# Fitting an antibody to the polar loops and helical face of an Alba-like protein

How does one antibody hold a surface with two kinds of chemistry? This site on the DNA/RNA-binding Alba-like domain-containing protein of Trichomonas vaginalis has loops bearing glutamine, histidine and lysine, next to helices that expose methionine and isoleucine among polar neighbours. The polar groups need partners to replace the water they lose, while the greasy ones need a close fit.

Target sequence: MEVVNVKQHTQMKTLIEYCEKRIDSDNSPGITIVGEEKAVNKAISIAEILKNKYSLIETTTLEESVAKNEPKLTIYLKKTQNSK

Starting antibody Fv: VH: EVQLQESGPSLVKPSQTLSLTCSVTGDSVTSDDWSWIRKFPGNKLEYMGYIDDNGNPYYHPSLKSRISITRDTSKNQHYLQLSSVTTEDTATYYCANLQGYYWGEGTLVTVSA VL: DIVLTQSPATLSVTPGDSVSLSCRASQSIHIALHWYQQKSHESPRLLIKYASLLQSGIPSRFSGSGSGTDFTLSINSVETEDFGMYFCQQTYNEPFTFGGGTKLEIK

Predicted complex (target, then binder):
Amino acid sequence: MEVVNVKQHTQMKTLIEYCEKRIDSDNSPGITIVGEEKAVNKAISIAEILKNKYSLIETTTLEESVAKNEPKLTIYLKKTQNSK
Amino acid sequence: EVQLQESGPSLVKPSQTLSLTCSVTGDSVTSDDWSWIRKFPGNKLEYMGYIDDNGNPYYHPSLKSRISITRDTSKNQHYLQLSSVTTEDTATYYCANLQGYYWGEGTLVTVSA
Amino acid sequence: DIVLTQSPATLSVTPGDSVSLSCRASQSIHIALHWYQQKSHESPRLLIKYASLLQSGIPSRFSGSGSGTDFTLSINSVETEDFGMYFCQQTYNEPFTFGGGTKLEIK
Repeated sequence: MEVVNVKQHTQMKTLIEYCEKRIDSDNSPGITIVGEEKAVNKAISIAEILKNKYSLIETTTLEESVAKNEPKLTIYLKKTQNSK
Repeated sequence: EVQLQESGPSLVKPSQTLSLTCSVTGDSVTSDDWSWIRKFPGNKLEYMGYIDDNGNPYYHPSLKSRISITRDTSKNQHYLQLSSVTTEDTATYYCANLQGYYWGEGTLVTVSA
Repeated sequence: DIVLTQSPATLSVTPGDSVSLSCRASQSIHIALHWYQQKSHESPRLLIKYASLLQSGIPSRFSGSGSGTDFTLSINSVETEDFGMYFCQQTYNEPFTFGGGTKLEIK
């Protein structure tokens, strides 16, 4: 599953379009969104936007860096399998 | 607590270069993206640009020919330079982090002959 | 450039009133809209990110809603410290832009 590391300075449009292109690819199982530290809220927002457009199942994990005491959020968005 | 403070001249003559310093305390200048925003008379806000955590700048296209945003990691400061100023550049200048959580107090810069 | 149009330009209210401030984008920006407050002689203060995410330390009487092109900042029971300017900002596409502001003033 492809991983997109969200940086706080990247335009929302650029991130959304990149994710859509990857999800729209044939044989794509979905996408993984990673947001660290100050980019966590942005990663959540991107995942919400993608779930509003695509049929995706979210699984989310949160880590804390031992050295930095800063959160790392990993959001797995897996395409649902439909018979059609 | 992160604190930002702008410094520089309050009066600049037309055709000169406006130079401002933002001093950062409570965080490293390499740990965030740092923006310059200005507020014109009449309460119009313009996002001028930023320098990212790797030291790479972004500039508003209308300013790109005359703006420079840089940093000095040893002094924990970032800087705005705006060349060839006119009276249209009279504004209150703010430094802020890109996400908008922290803002300096702002400094009024008047461009006048 | 994405234009953000705020209305009304001025809103006169009595403390205790509930109010809504509008921000309309010239094209869809999804939820990439943020709200700031600026009082006289102060710096902007971030209230809400991504249309609806209330920031730490901001009173719960503030809330935001909307997506796409139409966004609203709501203040339930305005207090005297709430008077000032309110700006919306988009970060969907560069250049990032601000609305023209709404002045909230005492009636």

All structures and binding outcomes here come from computation, not experiment. Numbering runs sequentially along each chain, with no antibody scheme. Antibody residues are marked heavy or light, and unmarked residues belong to the target.

At the start, the heavy chain meets loop residues Gln8, His9 and Lys38. The light chain covers Gln11 and the helical residues Met12, Lys13, Ile16, Asn41, Lys42, Ser45 and Ile49. Each step is compared with the template, the best design up to that point.

## Step 1: heavy D52T

Heavy D52T, in CDR-H2, weakens predicted binding. Heavy Asp52 rests against His9, and threonine replaces its carboxylate with a neutral, branched group. The variant has no reliable placement on the target, so the cause is unclear. The template stays.

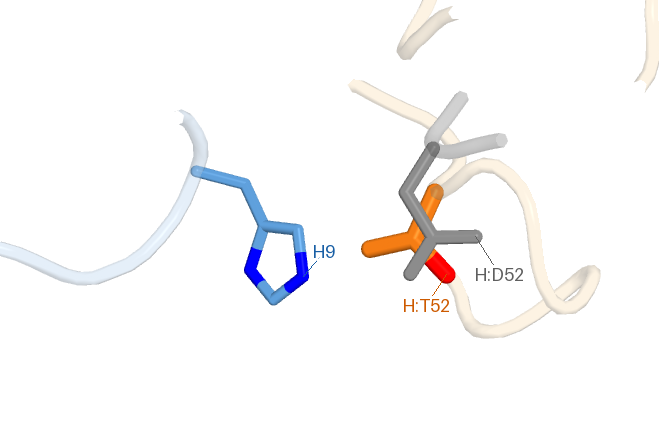
Heavy D52T near His9, with the old side chain in gray, the new one in orange and target residues in blue. Only one of the repeated predictions is pictured each time, with dashes for its possible hydrogen bonds; a bond that most other predictions lack is treated as absent in the text.

## Step 2: light Y92D

With light Y92D, the antibody is less likely to bind, by the model. In CDR-L3, light Tyr92 lies across Met12, Lys13 and Ile16 and makes backbone-to-backbone hydrogen bonds with the first two. The variant's position is uncertain, but a small charged residue is plausibly a poor cover for this largely greasy patch.

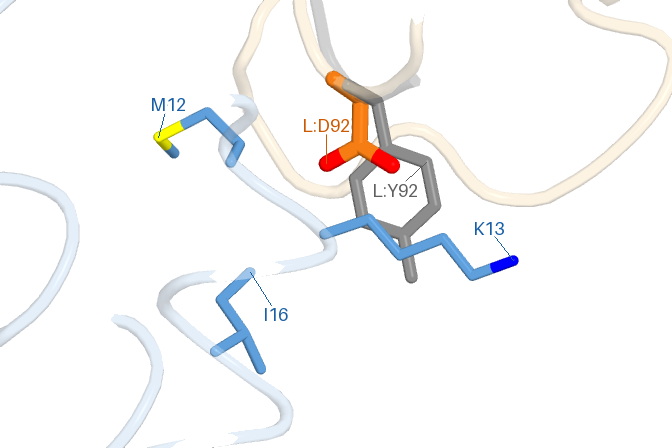
Light Y92D with Met12, Lys13 and Ile16, the variant laid onto the earlier pose.

## Step 3: heavy D32T and Y101Q, light I31H and N93Q

Together, heavy D32T and Y101Q and light I31H and N93Q leave predicted binding about the same. Heavy Thr32 only grazes Lys38, giving up aspartate's salt bridge there and its hydrogen bond to Gln8. Heavy Gln101 loses a faint touch on Asn41, and light His31 keeps Ile49 but not Ser45. Meanwhile, light Gln93 adds a hydrogen bond to Lys13. Gains and losses may cancel, and none of the four is kept.

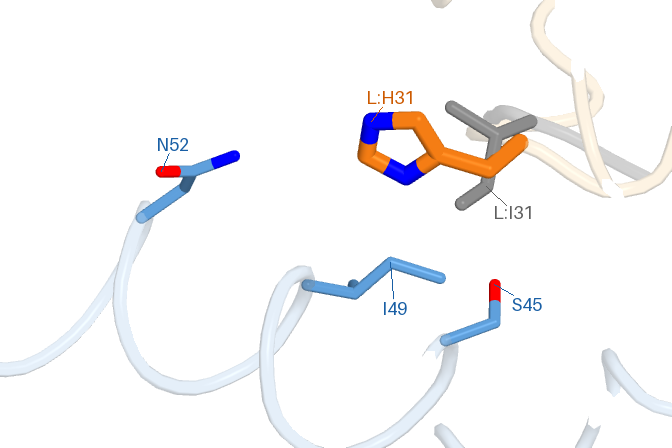
Light I31H with Ser45, Ile49 and Asn52.

## Step 4: heavy D52T, Q99D and Y101S, light A32V

Heavy D52T, Q99D and Y101S, combined with light A32V, are predicted to stabilize the complex. Light Val32 touches Met12 as alanine did, with more nonpolar surface to offer. Heavy Thr52 keeps the His9 contact. In CDR-H3, heavy Asp99 draws back from Gln8, heavy Ser101 loses the faint Asn41 contact, and heavy Leu98 now reaches Gln8.

All four enter the template, and none can be credited individually. Heavy D52T was unfavorable alone, so either its effect depends on context or the others outweigh it.

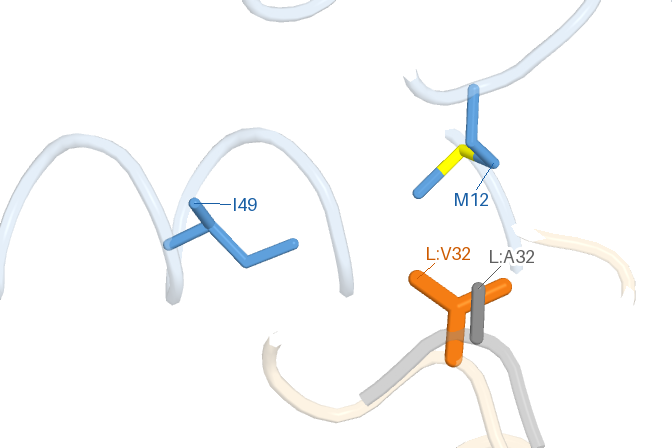
Light A32V with Met12 and Ile49.

## Step 5: heavy L98P

Predicted binding is weaker with heavy L98P. Leucine sits against Gln8 and His9, while proline holds neither. Hydrogen bonds from heavy Asp33 to Gln8 and from the heavy Ser31 backbone to Lys38 also disappear. Proline's short reach and constrained backbone may both unsettle this corner.

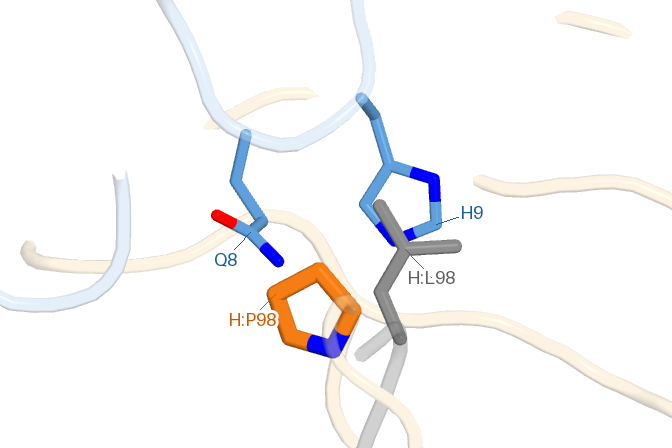
Heavy L98P with Gln8 and His9.

## Step 6: light Y50R

Light Y50R, in CDR-L2, is predicted to destabilize the complex severely. Tyrosine lies against Asn41, Lys42 and Ser45. Arginine makes hydrogen bonds to Ser45 and the Asn41 backbone but covers only Ser45, and heavy Asp32, Asp33 and Leu98 all lose their hold on Gln8. New hydrogen bonds apparently cannot replace the ring's broad fit.

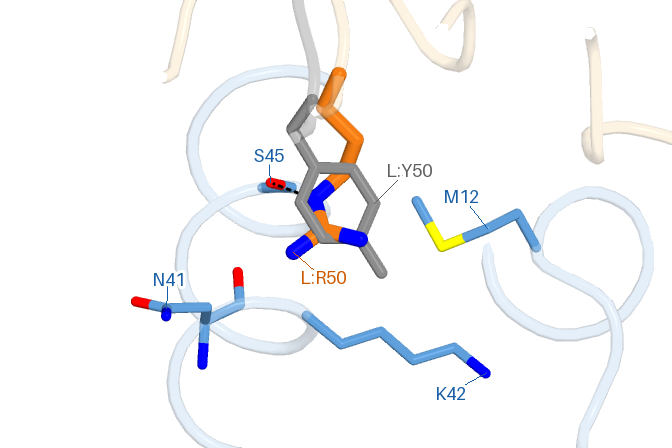
Light Y50R with Met12, Asn41, Lys42 and Ser45.

## Step 7: light V32Y

By the model, light V32Y makes the antibody less likely to bind. Valine touches Met12, whereas tyrosine meets Lys13 and Ile16 and the antibody shifts. Despite new contacts elsewhere, heavy Asp33 loses its Gln8 hydrogen bond and its close fit against His9. The ring seems too large for the space beside Met12.

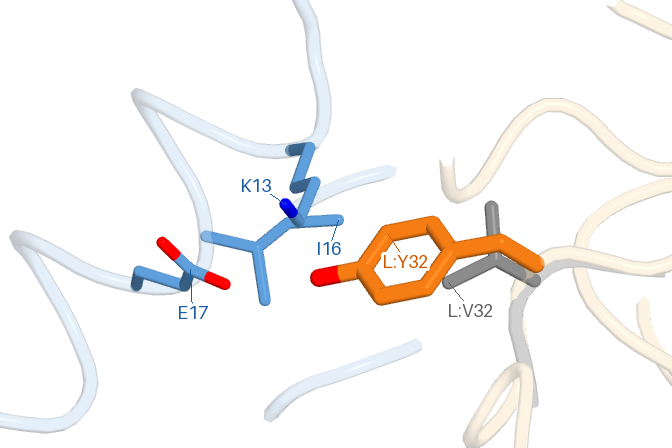
Light V32Y with Lys13, Ile16 and Glu17, the old binder laid onto the new pose.

## Step 8: heavy D99M

Heavy D99M gives weaker predicted binding. Aspartate only brushes Gln8, and methionine finds no lasting contact as the antibody adopts a different orientation. So small a lost contact does not explain the result.

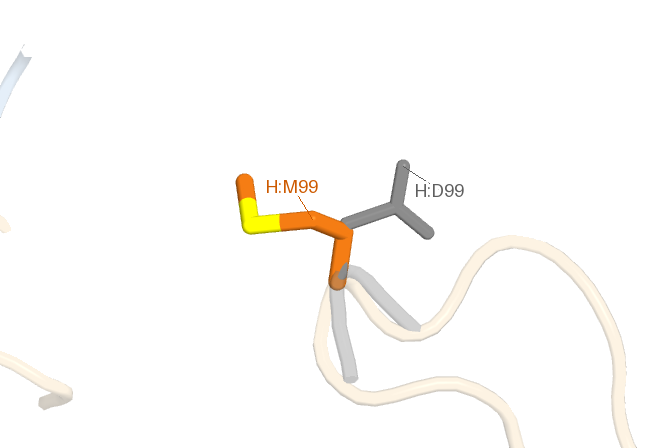
Heavy D99M, the old binder laid onto the new pose, with no target residue near enough to draw.

## Step 9: heavy L98Y

Heavy L98Y strengthens predicted binding and joins the template. Tyrosine touches the same Gln8 and His9 as leucine, so any gain presumably lies in the quality of the fit. A flat aromatic ring can offer a broad face to both a glutamine amide and a histidine ring.

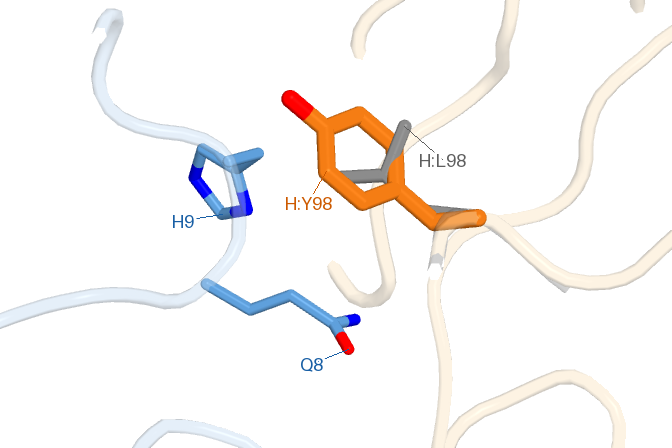
Heavy L98Y with Gln8 and His9.

## Step 10: heavy D32E and Y98F, light V32I and E94P

Combining heavy D32E and Y98F with light V32I and E94P makes the antibody far less likely to bind, by the model. In the template, heavy Asp32 engages Gln8 and Lys38, heavy Tyr98 meets Gln8 and His9, light Val32 touches Met12, and light Glu94 makes a backbone hydrogen bond to Gln11.

The variant cannot be placed with confidence. Three changes look conservative, while proline removes a backbone NH, but the blame cannot be assigned to any one.

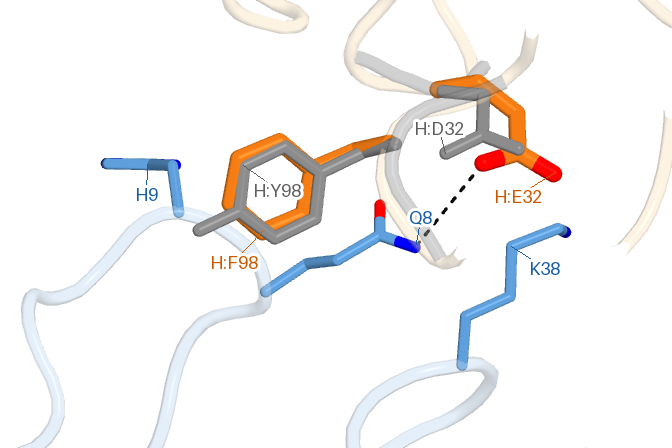
Heavy D32E and Y98F with Gln8, His9 and Lys38.

## Step 11: heavy Y50K

Heavy Y50K is predicted to destabilize the complex. The CDR-H2 tyrosine rests against His9, but lysine makes no consistent contact and the antibody sits differently. A flexible, positive chain probably makes a poorer wall for histidine than a ring does.

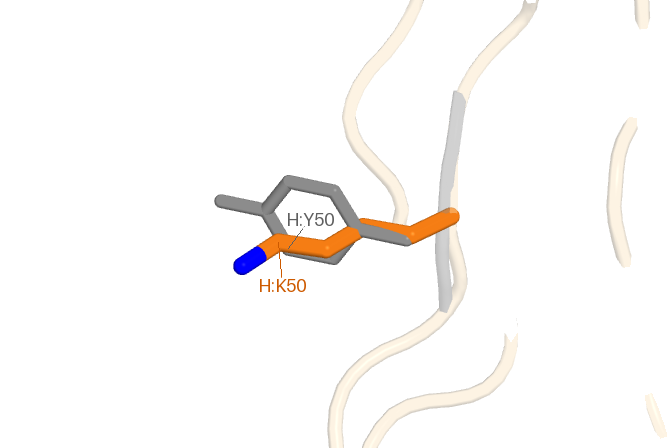
Heavy Y50K, the old binder laid onto the new pose, with no target residue in drawing range.

## Step 12: heavy T52K

Predicted binding weakens with heavy T52K. Threonine touches His9, and lysine settles on nothing. Both aspartate and threonine can make this contact, which suggests that lysine's length or positive charge is the obstacle.

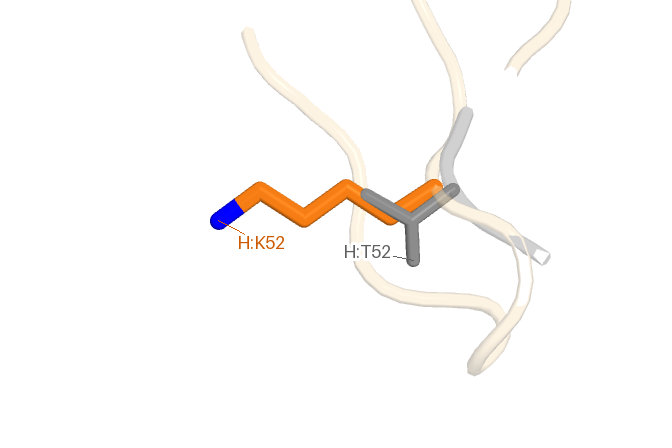
Heavy T52K, the old binder laid onto the new pose, with no target residue close enough to show.

## Step 13: heavy S31Y

The model finds the antibody less likely to bind with heavy S31Y, in CDR-H1. Both residues hydrogen-bond to Lys38 through their backbone, so the ring adds no evident grip. Light Tyr50 even gains contact with Met12, leaving the decline unexplained.

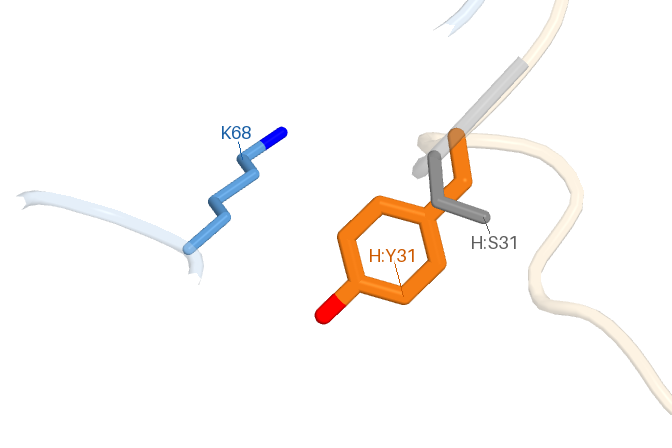
Heavy S31Y with Lys68.

## Step 14: light Y50I

With light Y50I, predicted binding is much weaker. Isoleucine keeps Ser45 and picks up Glu48, but leaves Asn41 and Lys42. Across the interface, heavy Asp32 slips from Lys38 and heavy Asp33 loosens from Gln8 and His9. Since charged and greasy replacements both disturb the heavy chain, light Tyr50 may help set the angle of the whole antibody.

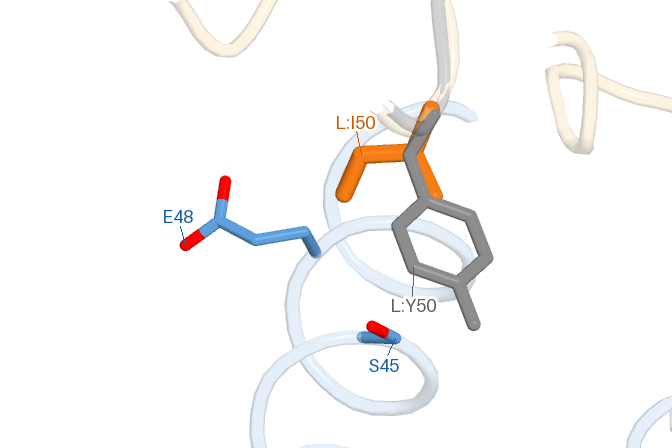
Light Y50I with Ser45 and Glu48, the old binder laid onto the new pose.

## Step 15: light N93D

Light N93D is predicted to stabilize the complex and is carried forward. Asparagine already lies against Lys13, and the similarly shaped aspartate keeps that contact while adding a salt bridge. Light His30 also regains Ile16, though light Glu94 loses its backbone hydrogen bond to Gln11. Charge pairing with no added bulk is the likely benefit.

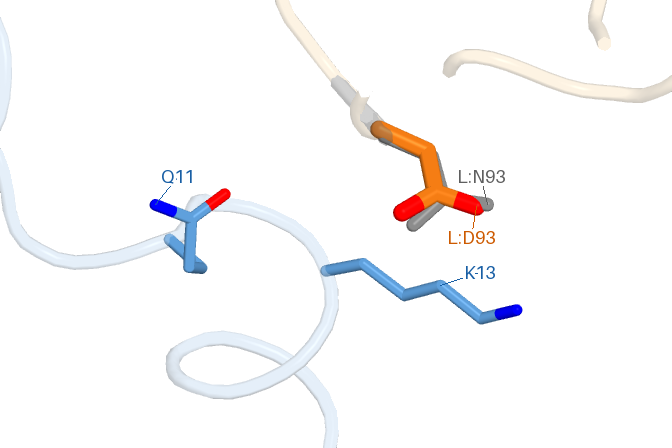
Light N93D with Gln11 and Lys13.

## Step 16: heavy Y98G

Heavy Y98G weakens predicted binding. Where tyrosine covers Gln8 and His9, glycine merely skims Gln8. Heavy Asp33 loses its hydrogen bonds to both, and heavy Tyr50 parts from His9, although heavy Asp32 gains a salt bridge to Lys38. The ring appears to support its neighbours' contacts as well as its own.

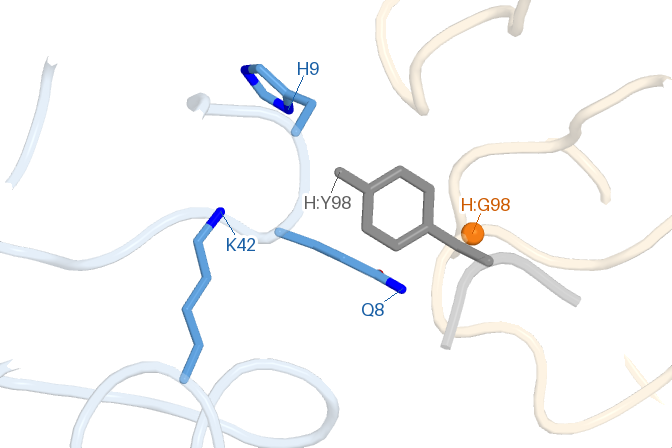
Heavy Y98G with Gln8, His9 and Lys42.

## Step 17: heavy Y98V

Heavy Y98V leaves the antibody far less likely to bind, by the model. Valine holds neither Gln8 nor His9, and heavy Asp33 and Tyr50 suffer the same losses as with glycine. Leucine and tyrosine reach this loop while proline, glycine and valine fall short, so length seems to matter. The contacts do not explain why valine's penalty is so large.

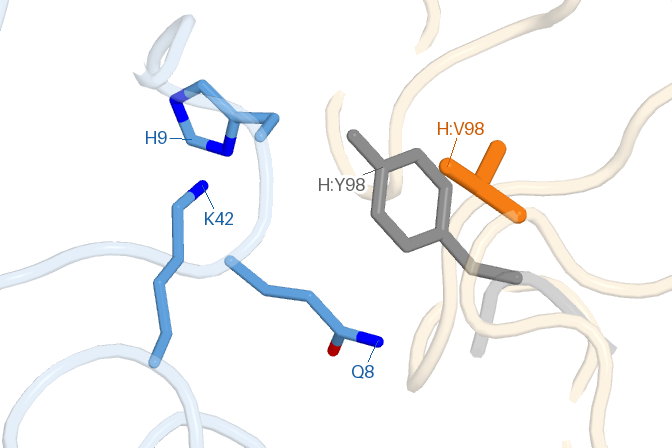
Heavy Y98V with Gln8, His9 and Lys42.

## What this target wants from a binder

The best design is the template from step 15, carrying heavy D52T, L98Y, Q99D and Y101S and light A32V and N93D. Its predicted binding is far stronger than that of the starting antibody, with moderate confidence in the modelled interface.

Final sequence: VH: EVQLQESGPSLVKPSQTLSLTCSVTGDSVTSDDWSWIRKFPGNKLEYMGYITDNGNPYYHPSLKSRISITRDTSKNQHYLQLSSVTTEDTATYYCANYDGSYWGEGTLVTVSA VL: DIVLTQSPATLSVTPGDSVSLSCRASQSIHIVLHWYQQKSHESPRLLIKYASLLQSGIPSRFSGSGSGTDFTLSINSVETEDFGMYFCQQTYDEPFTFGGGTKLEIK

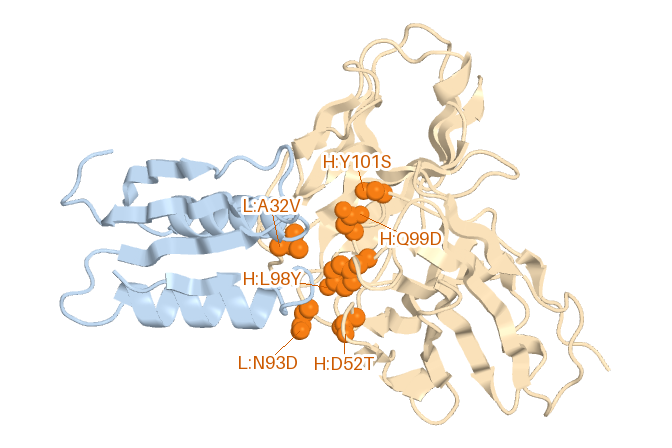
The final complex, with the target in pale blue, the binder in pale orange and side chains that differ from the start as orange spheres.

Around Gln8 and His9, the predictions favor aromatic walls at heavy Tyr98 and Tyr50, with compact heavy Thr52 alongside. Heavy Asp33 supplies hydrogen bonds to both target residues, and heavy Asp32 links Gln8 and Lys38.

On the helices, they favor tyrosine at light 50 over Asn41 and Ser45, and at light 92 over Met12, Lys13 and Ile16. Light 32 suits a small nonpolar side chain beside Met12, and light 93 a short acid facing Lys13. Light His30 and Ile31 cover Ile49, and light Glu94 engages Gln11, though none was tested alone.

The predictions argue against short side chains at heavy 98, lysine beside His9, extra bulk at heavy 31, a large ring at light 32, methionine at heavy 99, and giving up the tyrosine at light 50 or 92. Above all, be wary of a new local contact that comes at the cost of the network around Gln8 and His9.